Designing a nanobody against a cytidine deaminase

The target is cytidine deaminase from Mycoplasmatota: MKYLEMLTNLQKNAYAPYSNFPVSSIIIDKENNIWKGINVENAAYPSGICAERVAIFSAVASGKKPGDFKEVHILSNSDFFIVPCGGCLQVLCEFLDSNTPIFMYKKTGEMDKKILKNLLPFGFSKDFF

The starting nanobody, numbered sequentially along its chain: QVQLQESGGGLVQPGGSLRLSCAASGLTGSIYEMSWYRQAPGKERELVATTIGAEGRTQYADSVKGRFTISRDNAKNTVSLQMNSLKPEDTAVYYCNLIEEGTVYYADYWGQGTQVTVSS

In silico complex, binder last:
Amino acid sequence: MKYLEMLTNLQKNAYAPYSNFPVSSIIIDKENNIWKGINVENAAYPSGICAERVAIFSAVASGKKPGDFKEVHILSNSDFFIVPCGGCLQVLCEFLDSNTPIFMYKKTGEMDKKILKNLLPFGFSKDFF
Amino acid sequence: QVQLQESGGGLVQPGGSLRLSCAASGLTGSIYEMSWYRQAPGKERELVATTIGAEGRTQYADSVKGRFTISRDNAKNTVSLQMNSLKPEDTAVYYCNLIEEGTVYYADYWGQGTQVTVSS
């Protein structure tokens, strides 16, 4: 309820002229700061960036470190729950504890919760070095 | 640093009224949202009422609709909760919550709480 309205307002800032599929995300750190993100598309699609990457990179640029985060919330303009792609999940795995909840919202406001490790159970990590 | 000061709690008889107030100081950004939450012993903290955005749109928990009124004074950075027709089940610690909107993140602040006791 609280975060849905925040995500809806934030989504208006998304840059999605090619897909017309705006996405907003917030990532909440353990100090309860709420980092903002929206997708930024590119005509060369591989050069685009997803909302959750914008949020997490902004937080890191402001001094946050791996382990400082506790939840992710994502709103899309879909009738379906939209799961982050594998690339975006891999980025999240760098900074989030594997048990971190990811909350996904439909445009209707309906919400689903998944745990990061269940979305990307064998992601590449520093443990492989 | 933002600080929130709640006031107005106390002991009241069923059917009575109280008015809670919360003043914010130390803001460097704009107020996105100011809210009242409550927590009764052994229960989870729950949203009671909130004001959102520059227009101050209000929302209420179903259990308090028609009895409680939230209002915000943006000039004083103050939110108030007028509580009428109080019931024993309204007994809780009431917390002020403020969401400050910054450029890259929203900052979330909590007051220390004020006790409201409704006792026959």

All structures and binding effects here are computed predictions, not experimental measurements.

What happens to affinity when Glu33 to Asp and Tyr105 to Gln are introduced into the binder? Glu33, in CDR1, has no lasting target contact, while Tyr105, in CDR3, rests on the target's Asn33 and Trp35.

Result: Predicted affinity falls, and the starting sequence remains the working design. The binder's Asp33 makes no steady contact either, and Gln105 keeps Trp35 but loses Asn33. Giving up the broad ring may be the cost, though the replacements are not separated.

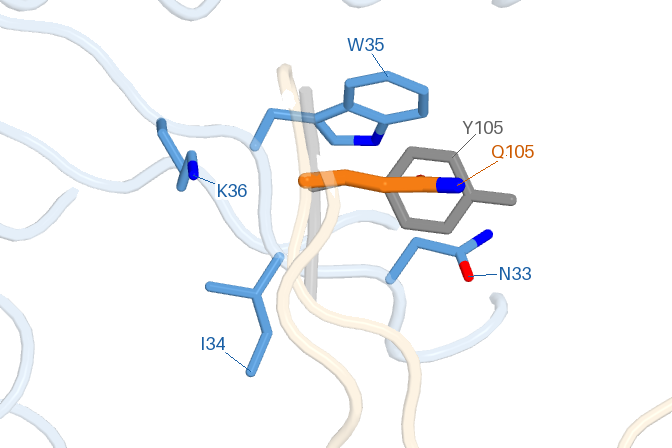
Tyr105 to Gln, with the old side chain gray, the new one orange, and target Asn33, Ile34, Trp35 and Lys36 blue. Only one of the repeated predictions is pictured each time, with dashes for its possible hydrogen bonds; a bond that most other predictions lack is treated as absent in the text.

Would Tyr106 to His be considered an affinity-maturing change? This CDR3 tyrosine lies against the target's Met6, Ile34 and Lys36, and shares a backbone hydrogen bond with Ile34.

Result: No, predicted affinity stays about flat, and Tyr106 remains. Histidine preserves those contacts, suggesting that a smaller flat ring can serve. Elsewhere, gains such as a hydrogen bond from binder Gln59 to target Glu5 may offset losses such as binder Glu101's salt bridge to Lys36.

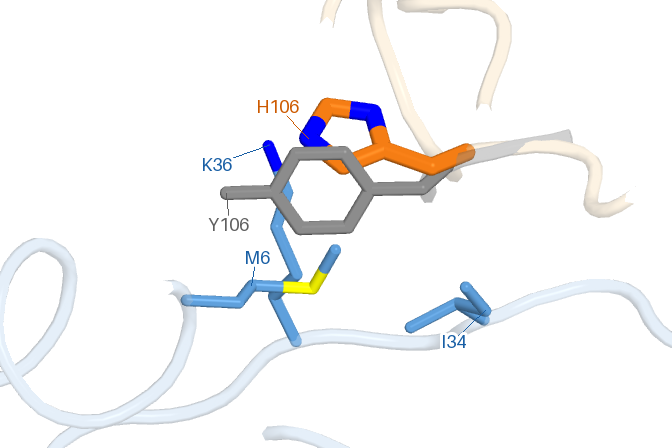
Tyr106 to His beside target Met6, Ile34 and Lys36.

Does binding get worse or better with Tyr106 to Arg, which puts a flexible, charged chain where the ring meets Met6, Ile34 and Lys36?

Result: Worse, the prediction says, so tyrosine stays. No reliable bound arrangement emerges. A positive charge probably sits poorly between greasy side chains and the target's own positive Lys36.

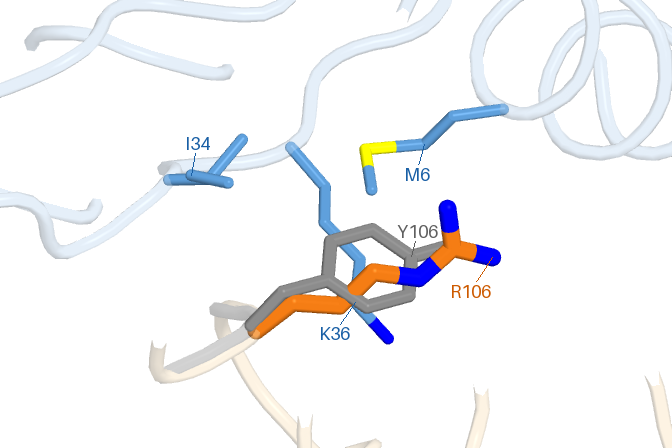
Tyr106 to Arg, laid onto the earlier design's pose, with target Met6, Ile34 and Lys36.

Would Asn97 to Trp, Val104 to Tyr and Tyr106 to Trp tighten or loosen the grip? In CDR3, Asn97 only grazes the target's Lys2, Val104 touches Trp35 and pairs backbones with Lys36, and Tyr106 covers the patch around Met6.

Result: Loosen it greatly, as modelled, and the variant is dropped. Its placement on the target is uncertain. So much added bulk may crowd the interface, but no single replacement can be blamed.

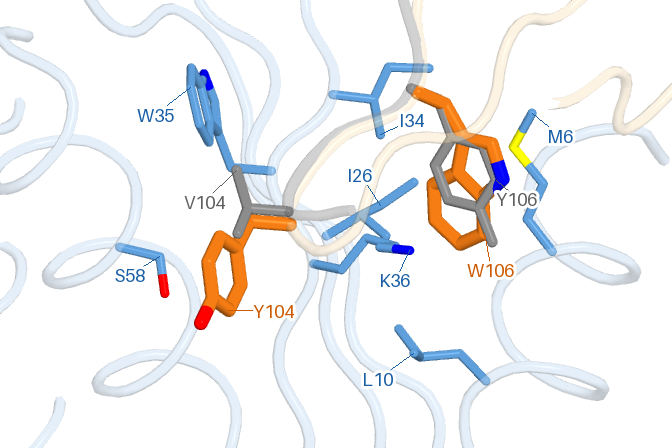
Tyr106 to Trp and Val104 to Tyr, with target residues including Met6, Ile34, Trp35 and Lys36.

How about Asn97 to Asp with Tyr106 to Phe? The first adds a negative charge at the edge of target Lys2; the second removes the hydroxyl from the ring against Met6, Ile34 and Lys36.

Result: Predicted binding improves, and both enter the working design. Asp97 forms a salt bridge with Lys2, Phe106 retains the tyrosine's contacts, and binder Asp108 gains a backbone hydrogen bond with target Asn32. The charge pair and the less polar ring are both plausible contributors.

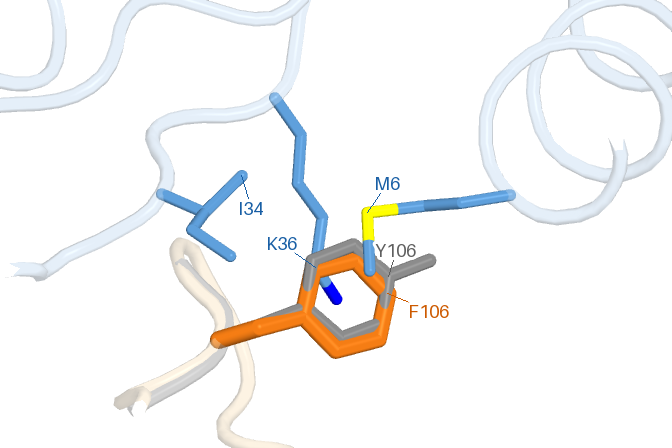
Tyr106 to Phe against target Met6, Ile34 and Lys36.

What happens to affinity with Ile52 to Phe, Gly102 to Ser and Tyr105 to Asn? Ile52, in CDR2, brushes the target's Glu5, the backbone of Gly102 hydrogen-bonds to Lys36, and Tyr105 spans Asn33 and Trp35.

Result: Computed affinity holds roughly steady, and none is kept. Phe52 settles against Glu5 and binder Asp108 bonds to target Tyr3, but Ser102 loses steady contact and Asn105 keeps only Trp35. Binder residues 101, 103 and 104 also lose their polar links to Lys36. The contacts do not explain why this costs so little.

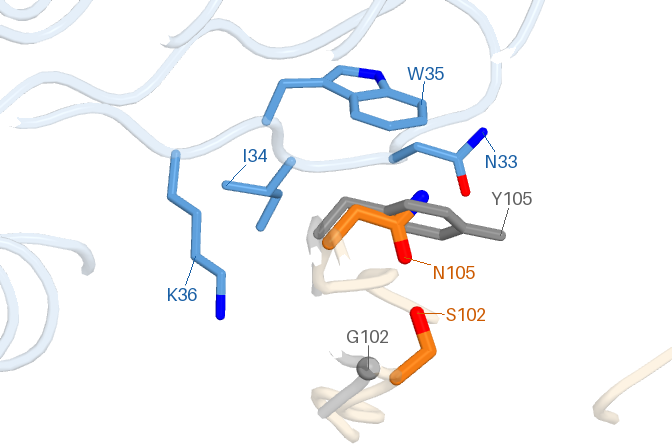
Tyr105 to Asn and Gly102 to Ser near target Asn33, Ile34, Trp35 and Lys36.

Would Val104 to Leu mature affinity? The valine leans on the target's Trp35 while its backbone pairs with Lys36.

Result: Yes, predicted affinity rises, and Leu104 joins the working design. The contact partners are unchanged. Leucine's longer hydrophobic side chain probably fits more snugly against the tryptophan ring.

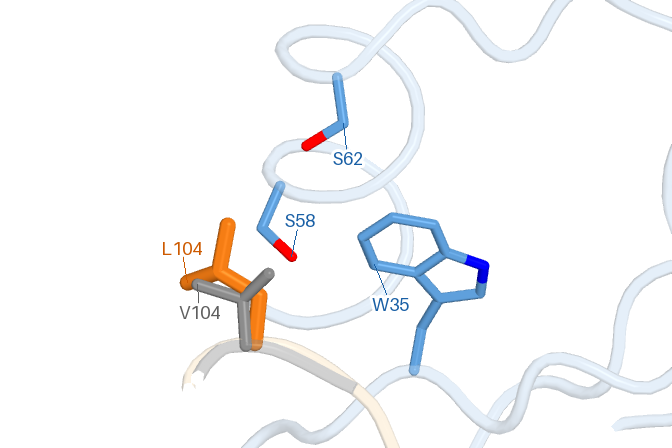
Val104 to Leu with target Trp35, Ser58 and Ser62.

Is binding worse or better with Tyr32 to Ser, Thr103 to Glu and Phe106 to Met? The binder's Tyr32, in CDR1, contacts target Met6 and hydrogen-bonds to Asn9. Thr103 bonds to Lys36 through its backbone, and Phe106 lies on Met6, Ile34 and Lys36.

Result: Far worse, by prediction, and the working design stands. The model cannot place this variant with confidence. Removing both rings from Met6 is a likely cause, although Glu103 may contribute.

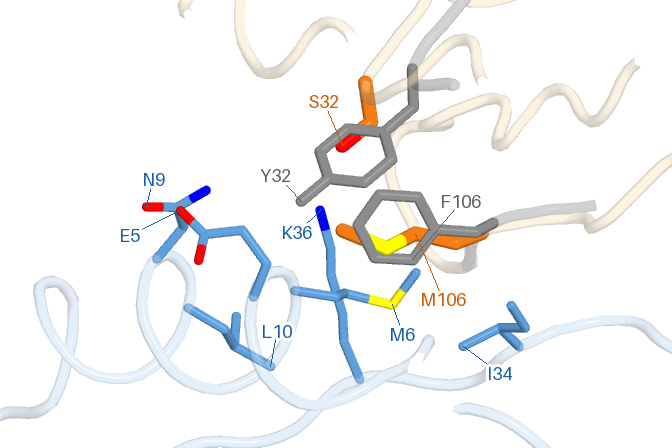
Phe106 to Met and Tyr32 to Ser, with target residues including Met6, Asn9, Ile34 and Lys36.

Would Tyr32 to Asn and Asp108 to Gly tighten or loosen the grip? Tyr32 engages the target's Met6 and Asn9. Asp108, in CDR3, forms a salt bridge with Lys2 and both touches and pairs backbones with target Asn32.

Result: The modelled grip loosens sharply, so neither is adopted. No dependable complex is found. Asparagine probably cannot match the ring's reach, and glycine has no charge to offer Lys2; either loss could matter.

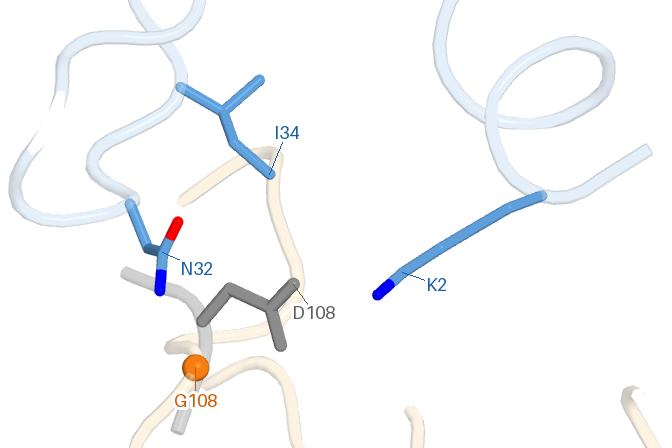
Asp108 to Gly, laid onto the earlier design's pose, with target Lys2, Asn32 and Ile34.

What do Ile99 to Leu, Leu104 to Ile and Asp108 to Ser do to binding? In CDR3, Ile99 touches the target's Met6, Leu104 engages Trp35 and Lys36, and Asp108 meets Lys2 and Asn32.

Result: They greatly impair predicted binding and are set aside. Leu99 shifts to Ile34, while Ile104 keeps its partners. Ser108 still touches target Asn32 and makes a backbone hydrogen bond to Asn33, but neither it nor Asp97 forms a salt bridge with Lys2. Binder Tyr32 also loses its bond to Asn9. Leaving Lys2 unpaired may account for part of the drop.

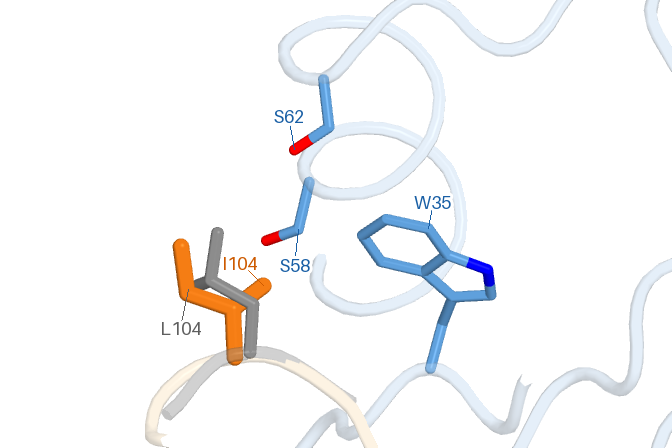
Leu104 to Ile with target Trp35, Ser58 and Ser62.

What happens to affinity when Ile52 to Phe comes alone? The isoleucine currently rests against the target's Glu5.

Result: Predicted affinity hardly moves, and Ile52 stays. Phenylalanine touches the same glutamate, whose charged side chain presumably offers little extra to a larger hydrophobic group.

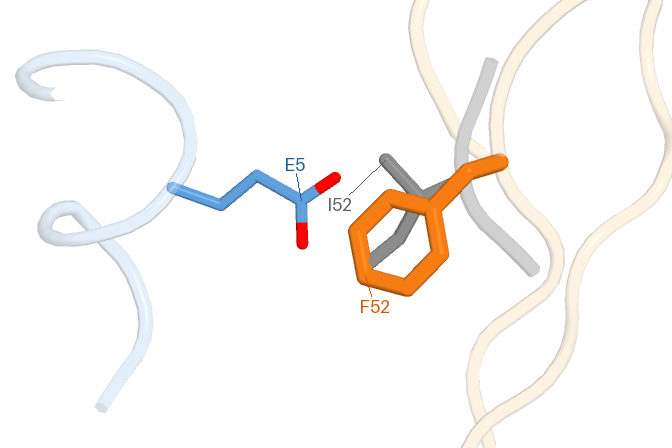
Ile52 to Phe beside target Glu5.

Would Glu101 to Lys with Phe106 to Leu count as affinity maturation? Glu101 forms a salt bridge with the target's Lys36, which Phe106 also touches, along with Met6 and Ile34.

Result: No, predicted affinity erodes severely, and both are discarded. The binding geometry becomes uncertain. Lys101 would face a like charge, and leucine lacks a flat ring, so either or both could be responsible.

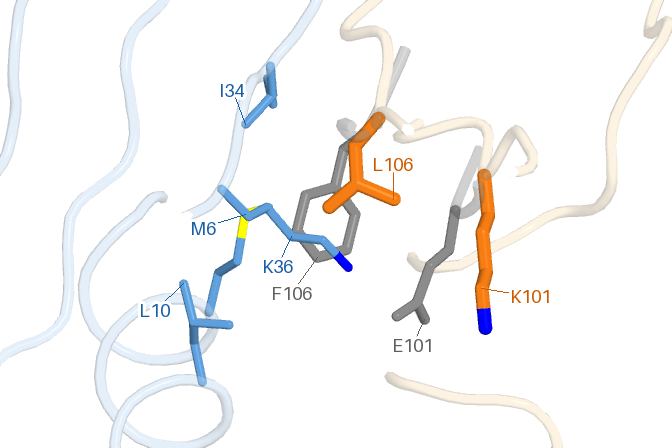
Phe106 to Leu and Glu101 to Lys near target Met6, Leu10, Ile34 and Lys36.

Does binding get worse or better with Glu55 to Asn, Glu101 to Asp and Thr103 to Ala? Glu55, in CDR2, has no stable target contact. Glu101 reaches target Lys36 with its charge, and Thr103 with its backbone.

Result: Worse, in the model, and the working design is unchanged. Asn55 makes no steady contact, Asp101 keeps the salt bridge, and Ala103 only skims Lys36. The shorter acid may pair less comfortably, but the contacts do not settle the cause.

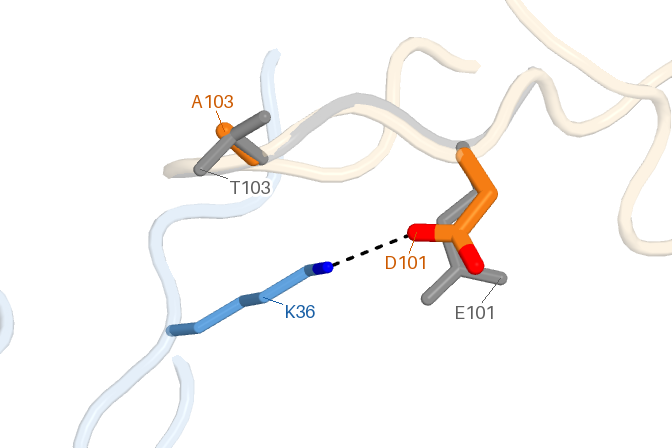
Glu101 to Asp and Thr103 to Ala beside target Lys36.

Would Thr103 to Pro tighten or loosen the grip? Proline would restrict the backbone where threonine hydrogen-bonds to the target's Lys36.

Result: Neither, according to the prediction, so Thr103 remains. Pro103 makes only marginal contact with Lys36, suggesting that the bond is dispensable or that a stiffer loop compensates.

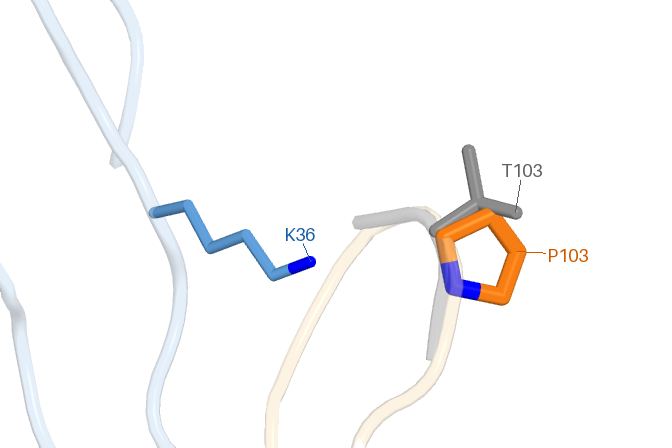
Thr103 to Pro beside target Lys36.

How does binding respond to Gly56 to Ile, Gly102 to Phe and Thr103 to Pro together? Gly56, in CDR2, has no persistent target contact, while Gly102 and Thr103 both make backbone hydrogen bonds to target Lys36.

Result: Predicted binding improves, and all three enter the working design. Ile56 makes no steady contact, Phe102 and Pro103 both bond to Lys36 through the backbone, and Glu101 now also packs against that lysine. Proline alone changed little, so the gain probably needs at least one glycine replacement, perhaps to steady a loop.

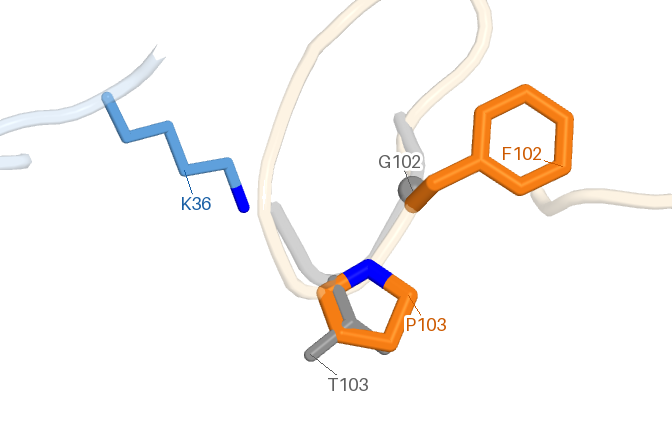
Gly102 to Phe and Thr103 to Pro around target Lys36.

What happens to affinity with Tyr105 to Phe and Phe106 to Met? Tyr105 covers the target's Asn33 and Trp35, and Phe106 covers Met6, Ile34 and Lys36.

Result: Predicted affinity falls steeply, and neither is kept. Phe105 preserves its contacts, but Met106 holds Met6 and Ile34 without reaching Lys36. Glu101's packing and Phe102's bond to Lys36 also go, as does Tyr32's bond to Asn9. This points toward the missing ring at 106, without isolating it.

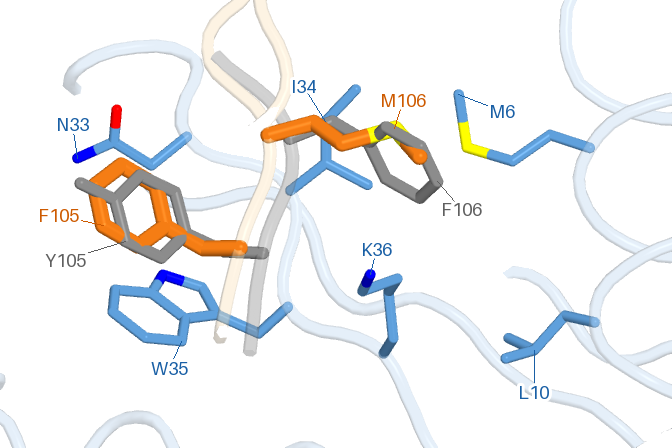
Phe106 to Met and Tyr105 to Phe, with target residues including Met6, Asn33, Ile34, Trp35 and Lys36.

The best design overall carries Gly56 to Ile, Asn97 to Asp, Gly102 to Phe, Thr103 to Pro, Val104 to Leu and Tyr106 to Phe. It is predicted to bind far better than the start, with a confidently modelled interface.

Its sequence is: QVQLQESGGGLVQPGGSLRLSCAASGLTGSIYEMSWYRQAPGKERELVATTIGAEIRTQYADSVKGRFTISRDNAKNTVSLQMNSLKPEDTAVYYCDLIEEFPLYFADYWGQGTQVTVSS

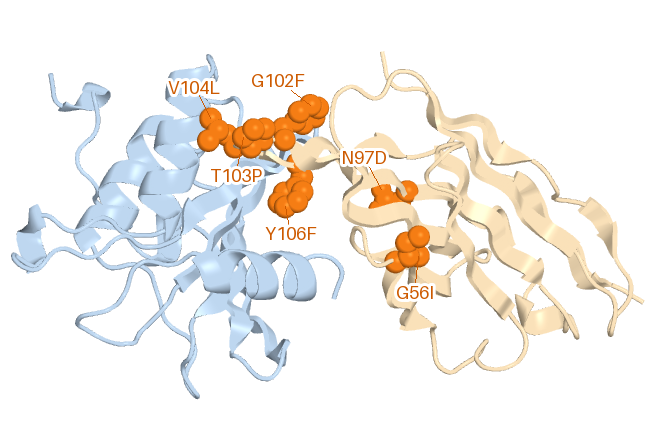
The final complex, with the target pale blue, the binder pale orange and the changed side chains as orange spheres.

What, then, does this target want? The predictions favor a CDR3 that pairs backbones with the target strand at Asn32, Ile34 and Lys36. On that scaffold they favor a modest flat ring at binder position 106, leucine at 104 against Trp35, and tyrosine at 105. Target Met6 is covered by the binder's Tyr32, Ile99 and Phe106. Opposite charges complete the interface: binder Asp97 and Asp108 for Lys2, Glu101 for Lys36, and Arg57 for Glu5. Ile56, Phe102 and Pro103 are favored as a set, while position 52 accepts isoleucine or phenylalanine.

The predictions argue against arginine at 106. They also disfavor variants that put tryptophan, methionine or leucine there, remove the binder's Tyr32 or Asp108, or reverse the charge at 101, although each of those changes was seen only in combination with others.